# Side-chain replacements in a nanobody against a Pseudomonadota toxin

The target is a toxin from Pseudomonadota, or possibly one domain of it: MLELLVRPRARRDLKEIWRYTVQQWGAAQADQYLYDLDREIQELLKFPELGTPYEHVRAGYRRLHVKRHLVFYRRDGQRLEIVRVLHDAMDVKSHL

The starting binder is a nanobody (VHH) of 112 residues: EVQLVESGGGLVQAGGSLRLSCVASGITSGLLNMAWYRQPPGNERDWVATILFGLLDYADSVKGRFTVSRDNAKNTLYLQMNSLEPEDTATYYCWDDFRRIWGQGTLVTVSS

This is the structural model for those sequences.
């Protein structure tokens, strides 16, 4: 099983997603959304190749589309590093 | 309303083990961003361990001795404490970082 690392900025991304989702749709919807996101991140630990390559912006990066967000990650040996979690409507290049 | 209730504290001899529980009510999706803190007598609360989306992180003083786990079906966060030392004596608190709420605490006393 790969070891999960979450960069500080990605930790902030996850907290911001929860806050925004609560504000827009309430706590029940936010809980479910974040639960679904967590499940997909756990699948990456089992299957790190689930996302698509994102080499044209950053070598070694991959992205996984989960609902309305993109999970950007890379594998570093036995570690899977979550780099960012960005809304799918954002200009991703300016935020990486 | 979300509430956190810790239990499992008590008196234990040095070298012993305890398992603490933190039962969360009012959460419907699991315990995604939670932590354990402890407050030794007469001191401030110290960070012990965190779970964030399956990432487990531990203070150096407890690494290898304490283990965090969760049971989403029971909406419960656990702290398994092994090889307890007198300096582990404290009131242990559960913290939900998303909601920024504390539990009431459970006292652990480790006798030498």
């Amino acid at each position: 099983m790969l070891e999960l690392l979450v960069r500080p900025r990605a930790r902030r991304d996850l907290k911001e997603i929860w806050r925004y989702t609560v504000q827009q749709w309430g706590a029940a919807q936010a809980d479910q959304y974040l639960y679904d996101l967590d499940r997909e991140i756990q699948e990456l630990l089992k299957f790190p190749e689930l996302g698509t390559p994102y080499e044209h912006v950053r070598a070694g990066y991959r992205r996984l589309h989960v609902k309305r967000h993109l999970v950007f990650y890379r594998r570093d040996g036995q570690r899977l590093e979550i780099v960012r979690v960005l809304h799918d409507a954002m200009d991703v290049k300016s935020h990486l | 309303e979300v509430q956190l209730v810790e239990s499992g504290g008590g008196l234990v001899q040095a070298g012993g083990s305890l398992r603490l529980s933190c039962v969360a009510s009012g959460i419907t999706s699991g315990l995604l961003n939670m932590a354990w803190y402890r407050q030794p007598p007469g001191n401030e609360r110290d960070w012990v361990a965190t779970i964030l989306f399956g990432l487990l992180d531990y203070a150096d003083s407890v690494k290898g001795r304490f283990t965090v786990s969760r049971d989403n079906a029971k909406n419960t966060l656990y702290l398994q404490m092994n090889s307890l030392e007198p300096e582990d004596t404290a009131t242990y608190y559960c913290w939900d970082d998303f909601r920024r709420i504390w539990g009431q605490g459970t006292l652990v006393t480790v006798s030498s």

The site is mostly helical. Its helices offer the hydrophobic and aromatic side chains of Leu14, Trp18, Leu34, Tyr35, Leu37 and Ile41, among basic Arg11 and Lys15, acidic Asp31 and Asp38, and polar Gln32 and Gln42. A strand adds Leu4 to Val6. Residues are numbered sequentially along each chain, without an antibody numbering scheme.

All structures and changes in binding described here come from computation, and none from experiment. The starting nanobody, which is the first working design, has no reliable modelled position on the toxin.

1. The first variant combines L32Q in CDR1 with R99Y in CDR3, where neither original residue has known partners. It is predicted to bind worse and is set aside. Its placement is also uncertain, so no contact explains the loss.

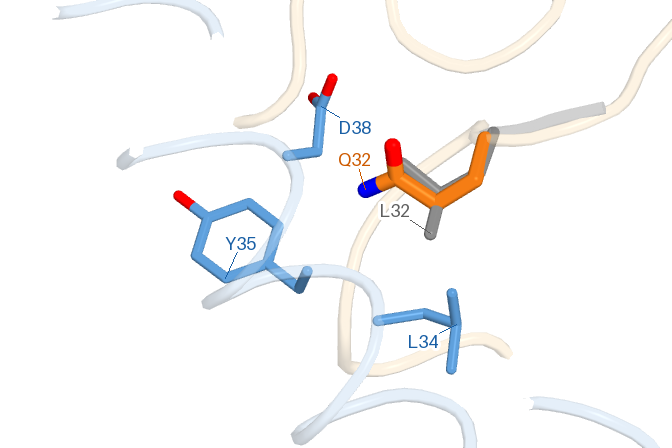
L32Q is shown with target Leu34, Tyr35 and Asp38, with the old side chain in gray, the new one in orange and the target's residues in blue. The close-ups each come from a single predicted structure, whose polar contacts are dashed; the discussion ignores those that don't recur across predictions.

2. D97Q and F98L remove a negative charge and an aromatic ring from CDR3. The pair comes out behind in the prediction. Either replacement could be responsible, and there is no dependable complex to consult.

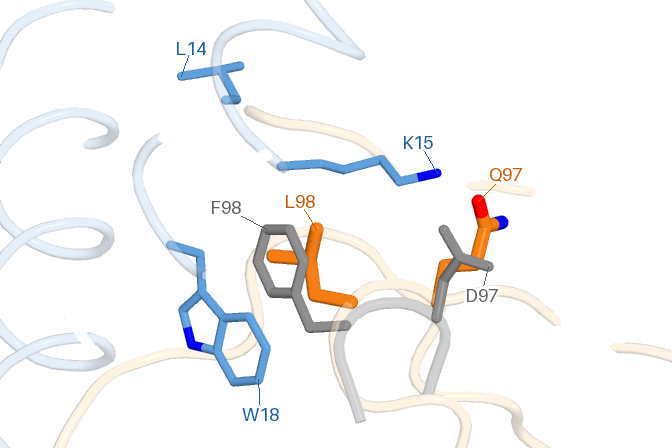
F98L and D97Q are shown with target Leu14, Lys15 and Trp18.

3. L32K, on its own, puts a long, positively charged side chain in place of a CDR1 leucine. This is predicted to weaken binding. The nanobody still lacks a settled position, so the lysine's surroundings are unknown.

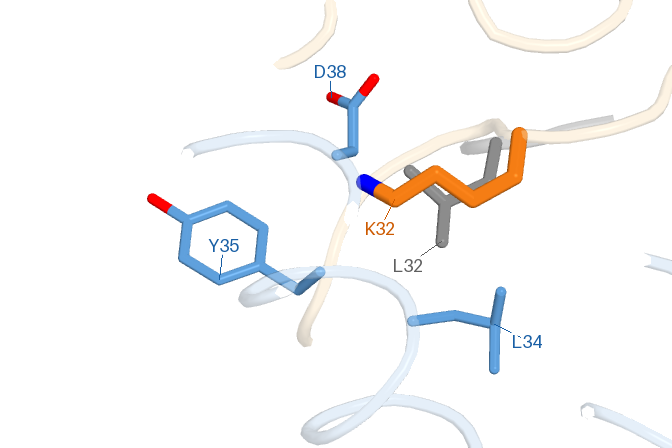
L32K is shown with target Leu34, Tyr35 and Asp38.

4. F98Q exchanges the CDR3 phenylalanine for a polar amide. The replacement is predicted to be damaging. Since nothing else changes, the result suggests that the ring is useful, although it does not reveal a partner.

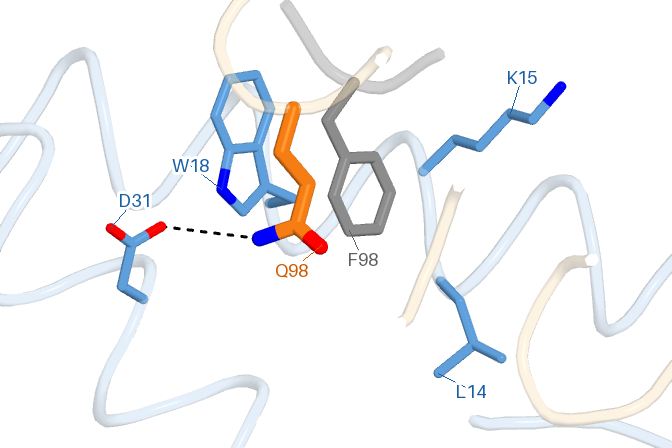
F98Q is shown with target Leu14, Lys15, Trp18 and Asp31.

5. L32W and D97F add large aromatic side chains to CDR1 and CDR3. Together they are predicted to destabilize the complex. The extra hydrophobic surface brings no well-defined binding mode.

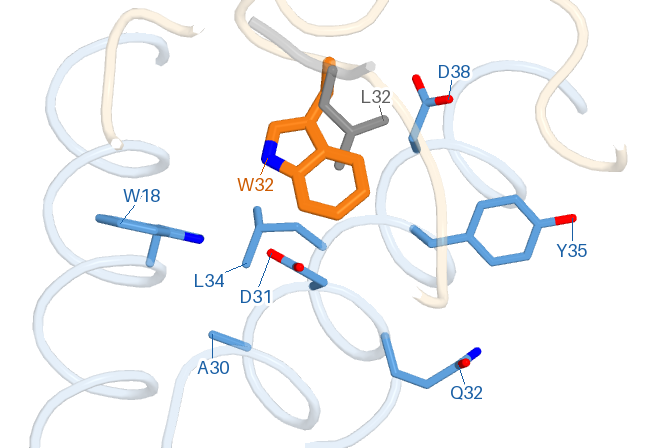
L32W is shown with target residues including Trp18, Asp31, Leu34 and Tyr35.

6. R99K keeps a positive charge in CDR3 while trading a guanidinium group for an amine. Predicted binding is about the same, and the working design keeps Arg99. The shared charge may account for this tolerance, but the structure is too uncertain to confirm it.

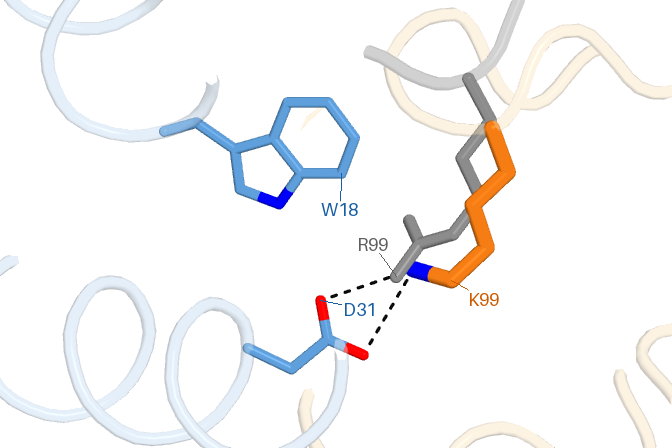
R99K is shown with target Trp18 and Asp31.

7. F98P removes the aromatic ring and restricts the CDR3 backbone. The variant is predicted to bind worse. No contacts can be trusted, but loss of the ring is something it shares with the leucine and glutamine variants at this position.

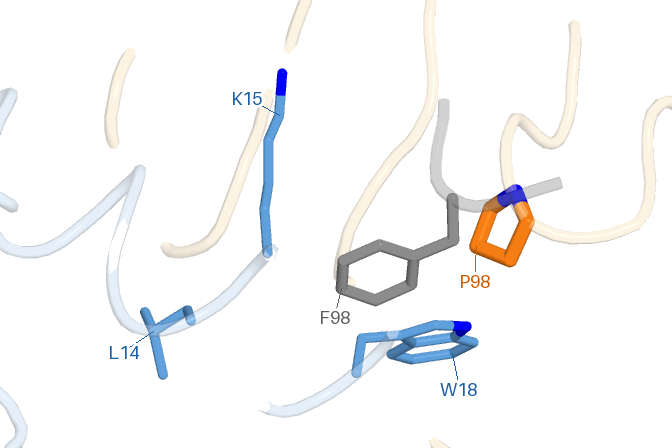
F98P is shown with target Leu14, Lys15 and Trp18.

8. L32R in CDR1 and F53N in CDR2 turn hydrophobic side chains into a charged one and a polar one. The prediction puts this variant behind the working design. Its orientation is unresolved, and the cost cannot be assigned to either replacement.

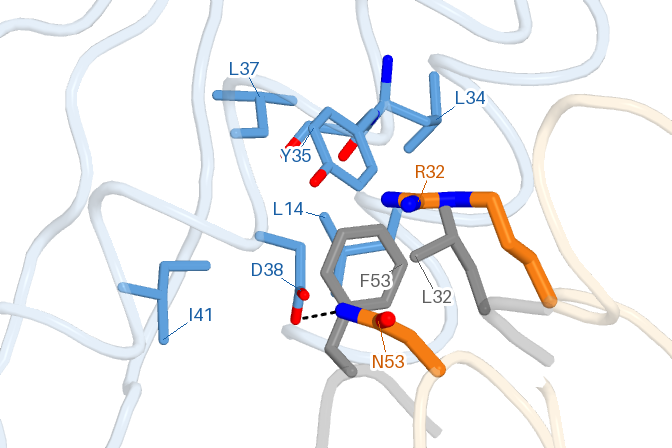
F53N and L32R are shown with target Leu14, Leu34, Tyr35, Leu37, Asp38 and Ile41.

9. D97Y replaces a short acidic side chain in CDR3 with a bulky phenol. Binding is predicted to weaken, again without a clear placement. Every variant lacking Asp97 has fallen behind, which hints that its charge or small size matters.

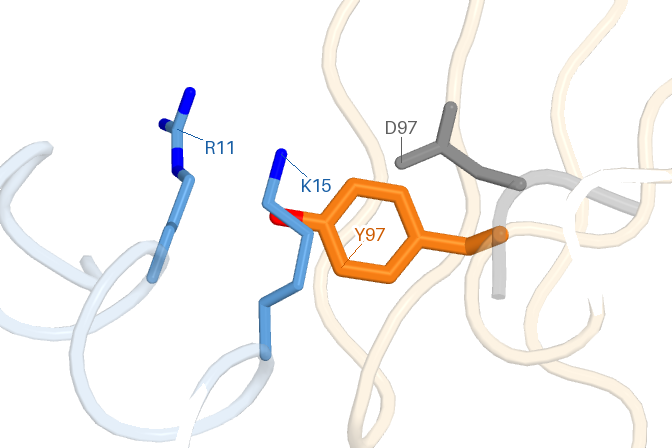
D97Y is shown with target Arg11 and Lys15.

10. S29Y enlarges a CDR1 serine, while R99G strips a side chain from CDR3. The combination is predicted to be damaging. Added bulk, lost charge or a looser loop could each contribute, and the uncertain model does not distinguish them.

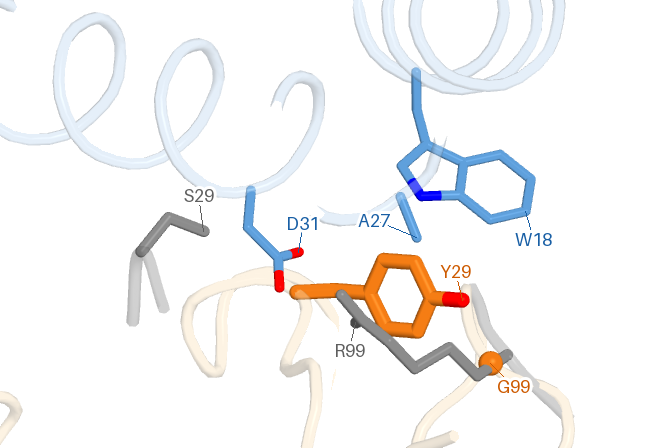
S29Y and R99G are shown with target Trp18, Ala27 and Asp31, with the old binder superimposed on the new pose.

11. T28V swaps a hydroxyl for a methyl group in CDR1, with little change of shape. It is predicted to be tolerated, leaving binding essentially level and the placement undecided. Thr28 stays in the working design.

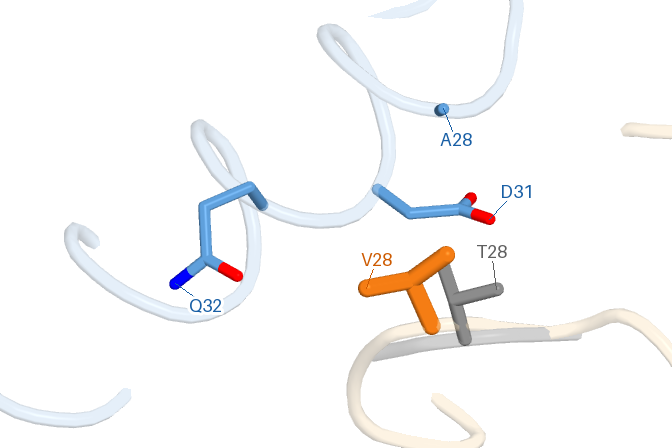
T28V is shown with target Ala28, Asp31 and Gln32.

12. S29L and R99L put leucines in place of a small polar residue and a charged one. This variant comes out behind in the prediction. Like variant 10, it changes position 29 while removing the charge at 99, and no reliable structure separates the two effects.

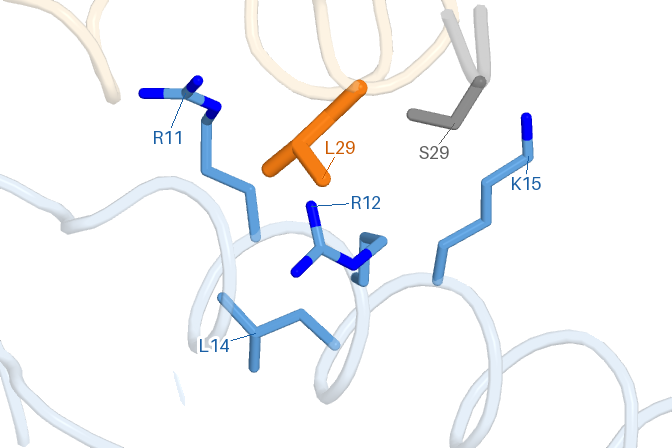
S29L is shown with target Arg11, Arg12, Leu14 and Lys15, with the old binder superimposed on the new pose.

13. S29H gives CDR1 an imidazole ring in place of a serine with no known partners. The variant is predicted to bind better and becomes the working design. The nanobody now has a well-defined position, with its His29 resting against target Gln32 and Tyr35. The ring probably supplies a contact surface along this helix that serine is too small to offer. Tyrosine and leucine are also larger, but were tried only together with the loss of Arg99.

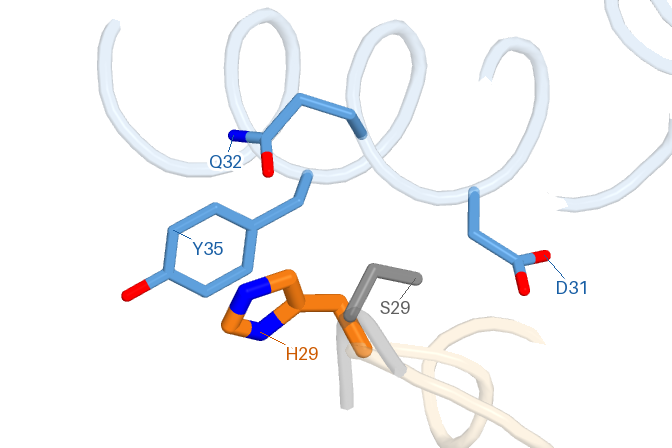
S29H is shown with target Asp31, Gln32 and Tyr35.

14. F98M puts a flexible hydrophobic chain in place of the ring that lies against target Lys15, Trp18 and Leu34. It is predicted to destabilize the complex severely, so Phe98 stays. With methionine, the nanobody can no longer be placed reliably. Taken with the leucine, glutamine and proline variants, this suggests that the patch needs a broad, rigid ring and that hydrophobicity alone is insufficient.

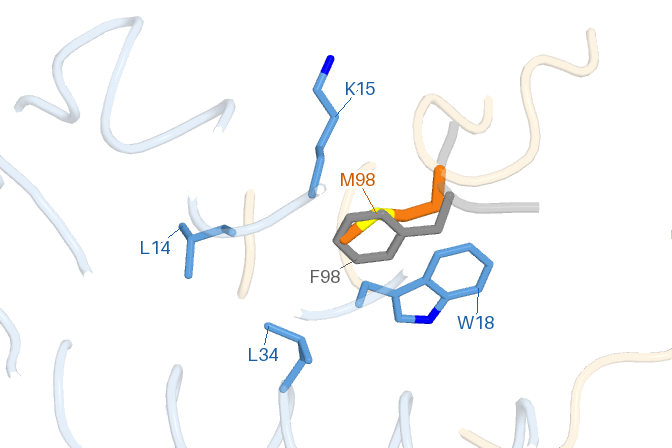
F98M is shown with target Leu14, Lys15, Trp18 and Leu34.

15. L32K and L55S replace a CDR1 leucine that touches target Leu34 and Asp38 and a CDR2 leucine that touches target Val6. The pair is predicted to strengthen binding greatly, and both replacements enter the working design. Binder Lys32 forms a salt bridge with target Asp31, hydrogen-bonds to its backbone, and lies along Asp31, Leu34 and Tyr35. Binder Ser55 contacts target Leu4 and hydrogen-bonds to its backbone. Elsewhere, binder Leu52 gains contact with target Val6 and Leu14, and binder Phe98 also reaches Leu14. Lysine can pack with its hydrocarbon stem while pairing its charged tip, and the smaller serine may let CDR2 settle closer to the strand. However, L32K alone was predicted to be damaging in variant 3, so any benefit from the lysine seems to depend on His29, Ser55 or both. Neither replacement can take the credit alone.

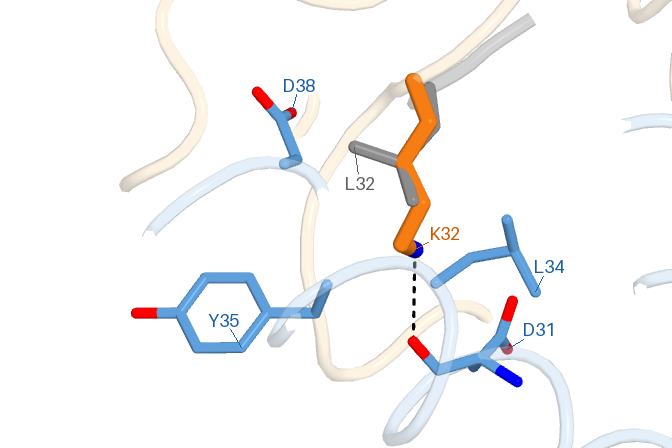
L32K is shown with target Asp31, Leu34, Tyr35 and Asp38.

16. H29S and K32E restore serine at one CDR1 position and reverse the charge at another. In the working design, His29 touches target Asp31, Gln32 and Tyr35 and hydrogen-bonds to Gln32, while Lys32 pairs with target Asp31. The variant comes out far behind in the prediction and is dropped. Ser29 retains only the contact with Tyr35. Glu32 touches target Leu34 and Asp38 and hydrogen-bonds to the backbone of Tyr35, but the salt bridge is gone and its negative charge sits near Asp38. Repulsion and reduced packing are both plausible causes, in unknown proportion.

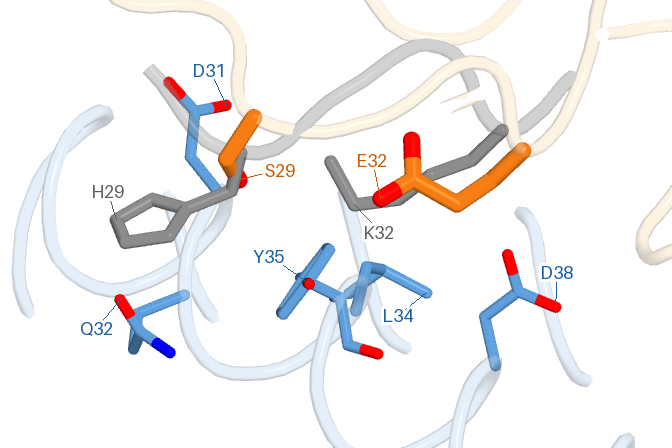
K32E and H29S are shown with target Asp31, Gln32, Leu34, Tyr35 and Asp38.

17. H29P and L31I replace the histidine that lies against target Asp31, Gln32 and Tyr35 and a leucine that only grazes target Asp38. The combination is predicted to be advantageous, and both are carried forward. Pro29 keeps the same packing partners without the hydrogen bond to Gln32, and Ile31 remains at the fringe of Asp38. Binder Lys32 also loses its hydrogen bond to the backbone of target Asp31. The contacts therefore do not explain the gain. Proline and the branched isoleucine might stiffen CDR1 in a suitable shape, but that is conjecture.

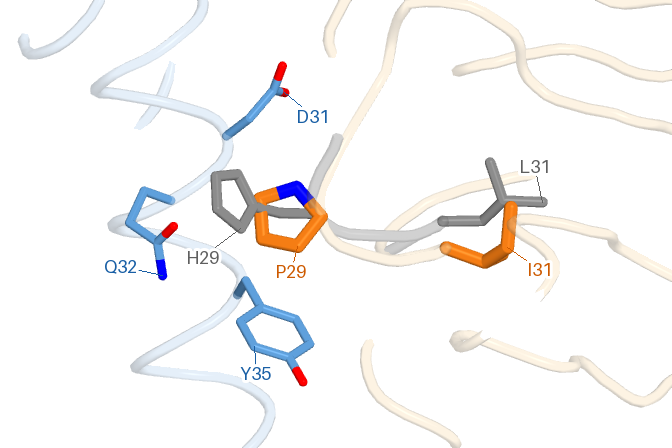
H29P and L31I are shown with target Asp31, Gln32 and Tyr35.

18. G30A adds a methyl group to a CDR1 glycine that just brushes target Tyr35. The variant is predicted to bind worse, and Gly30 is retained. Ala30 makes no consistent contact with the toxin, and neighbouring Pro29 loses touch with target Gln32. Glycine may allow a backbone shape or a close approach that alanine disturbs.

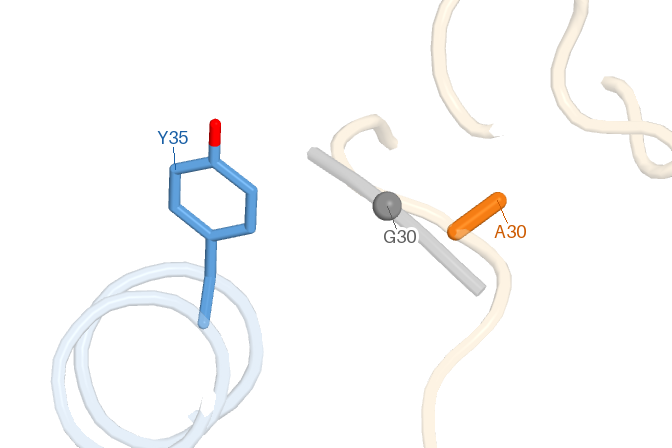
G30A is shown with target Tyr35.

The best design overall is variant 17, which differs from the start by S29P, L31I, L32K and L55S. It is predicted to bind far better than the starting nanobody, and its interface is modelled with confidence.

Its sequence is: EVQLVESGGGLVQAGGSLRLSCVASGITPGIKNMAWYRQPPGNERDWVATILFGSLDYADSVKGRFTVSRDNAKNTLYLQMNSLEPEDTATYYCWDDFRRIWGQGTLVTVSS

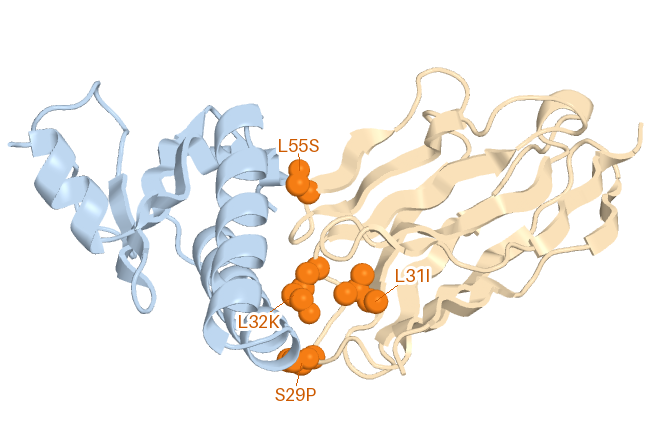
The whole final complex is shown with the target in pale blue, the binder in pale orange and the side chains that differ from the start as orange spheres.

## What this target wants from a binder

The predictions favor aromatic side chains against the toxin's hydrophobic helical surface. Binder Phe98 lies against target Lys15, Trp18 and Leu34, with a backbone hydrogen bond to Trp18, and every variant that replaces it falls behind. Binder Phe53 covers target Leu14, Leu34, Leu37, Asp38 and Ile41, while binder Leu52 meets target Val6, Arg11 and Leu14. The case for these CDR2 residues rests mainly on the modelled structure, since neither is replaced alone.

Around this core, the predictions favor complementary charges. Binder Lys32 and Arg99 pair with target Asp31, the binder's framework Arg70 with target Asp38, and binder Asp97 with target Lys15. Lysine is tolerated at position 99 in the starting design. Binder Arg100 sits near the like-charged target Lys15, a possible liability that no variant tests.

At the edges, the favored binder has a compact ring at position 29 against target Gln32 and Tyr35, either histidine or, alongside Ile31, proline. It keeps glycine at 30, and has a small polar serine at 55, introduced together with Lys32, that hydrogen-bonds to the target's strand.

The predictions argue against removing the ring at binder position 98, enlarging Gly30 or giving up Asp97. Less directly, because the evidence comes from paired replacements, they disfavor an uncharged residue at 99 and an acid at 32 beside target Asp38. A replacement that falls behind while the binder has no settled position may still deserve another look, as L32K shows.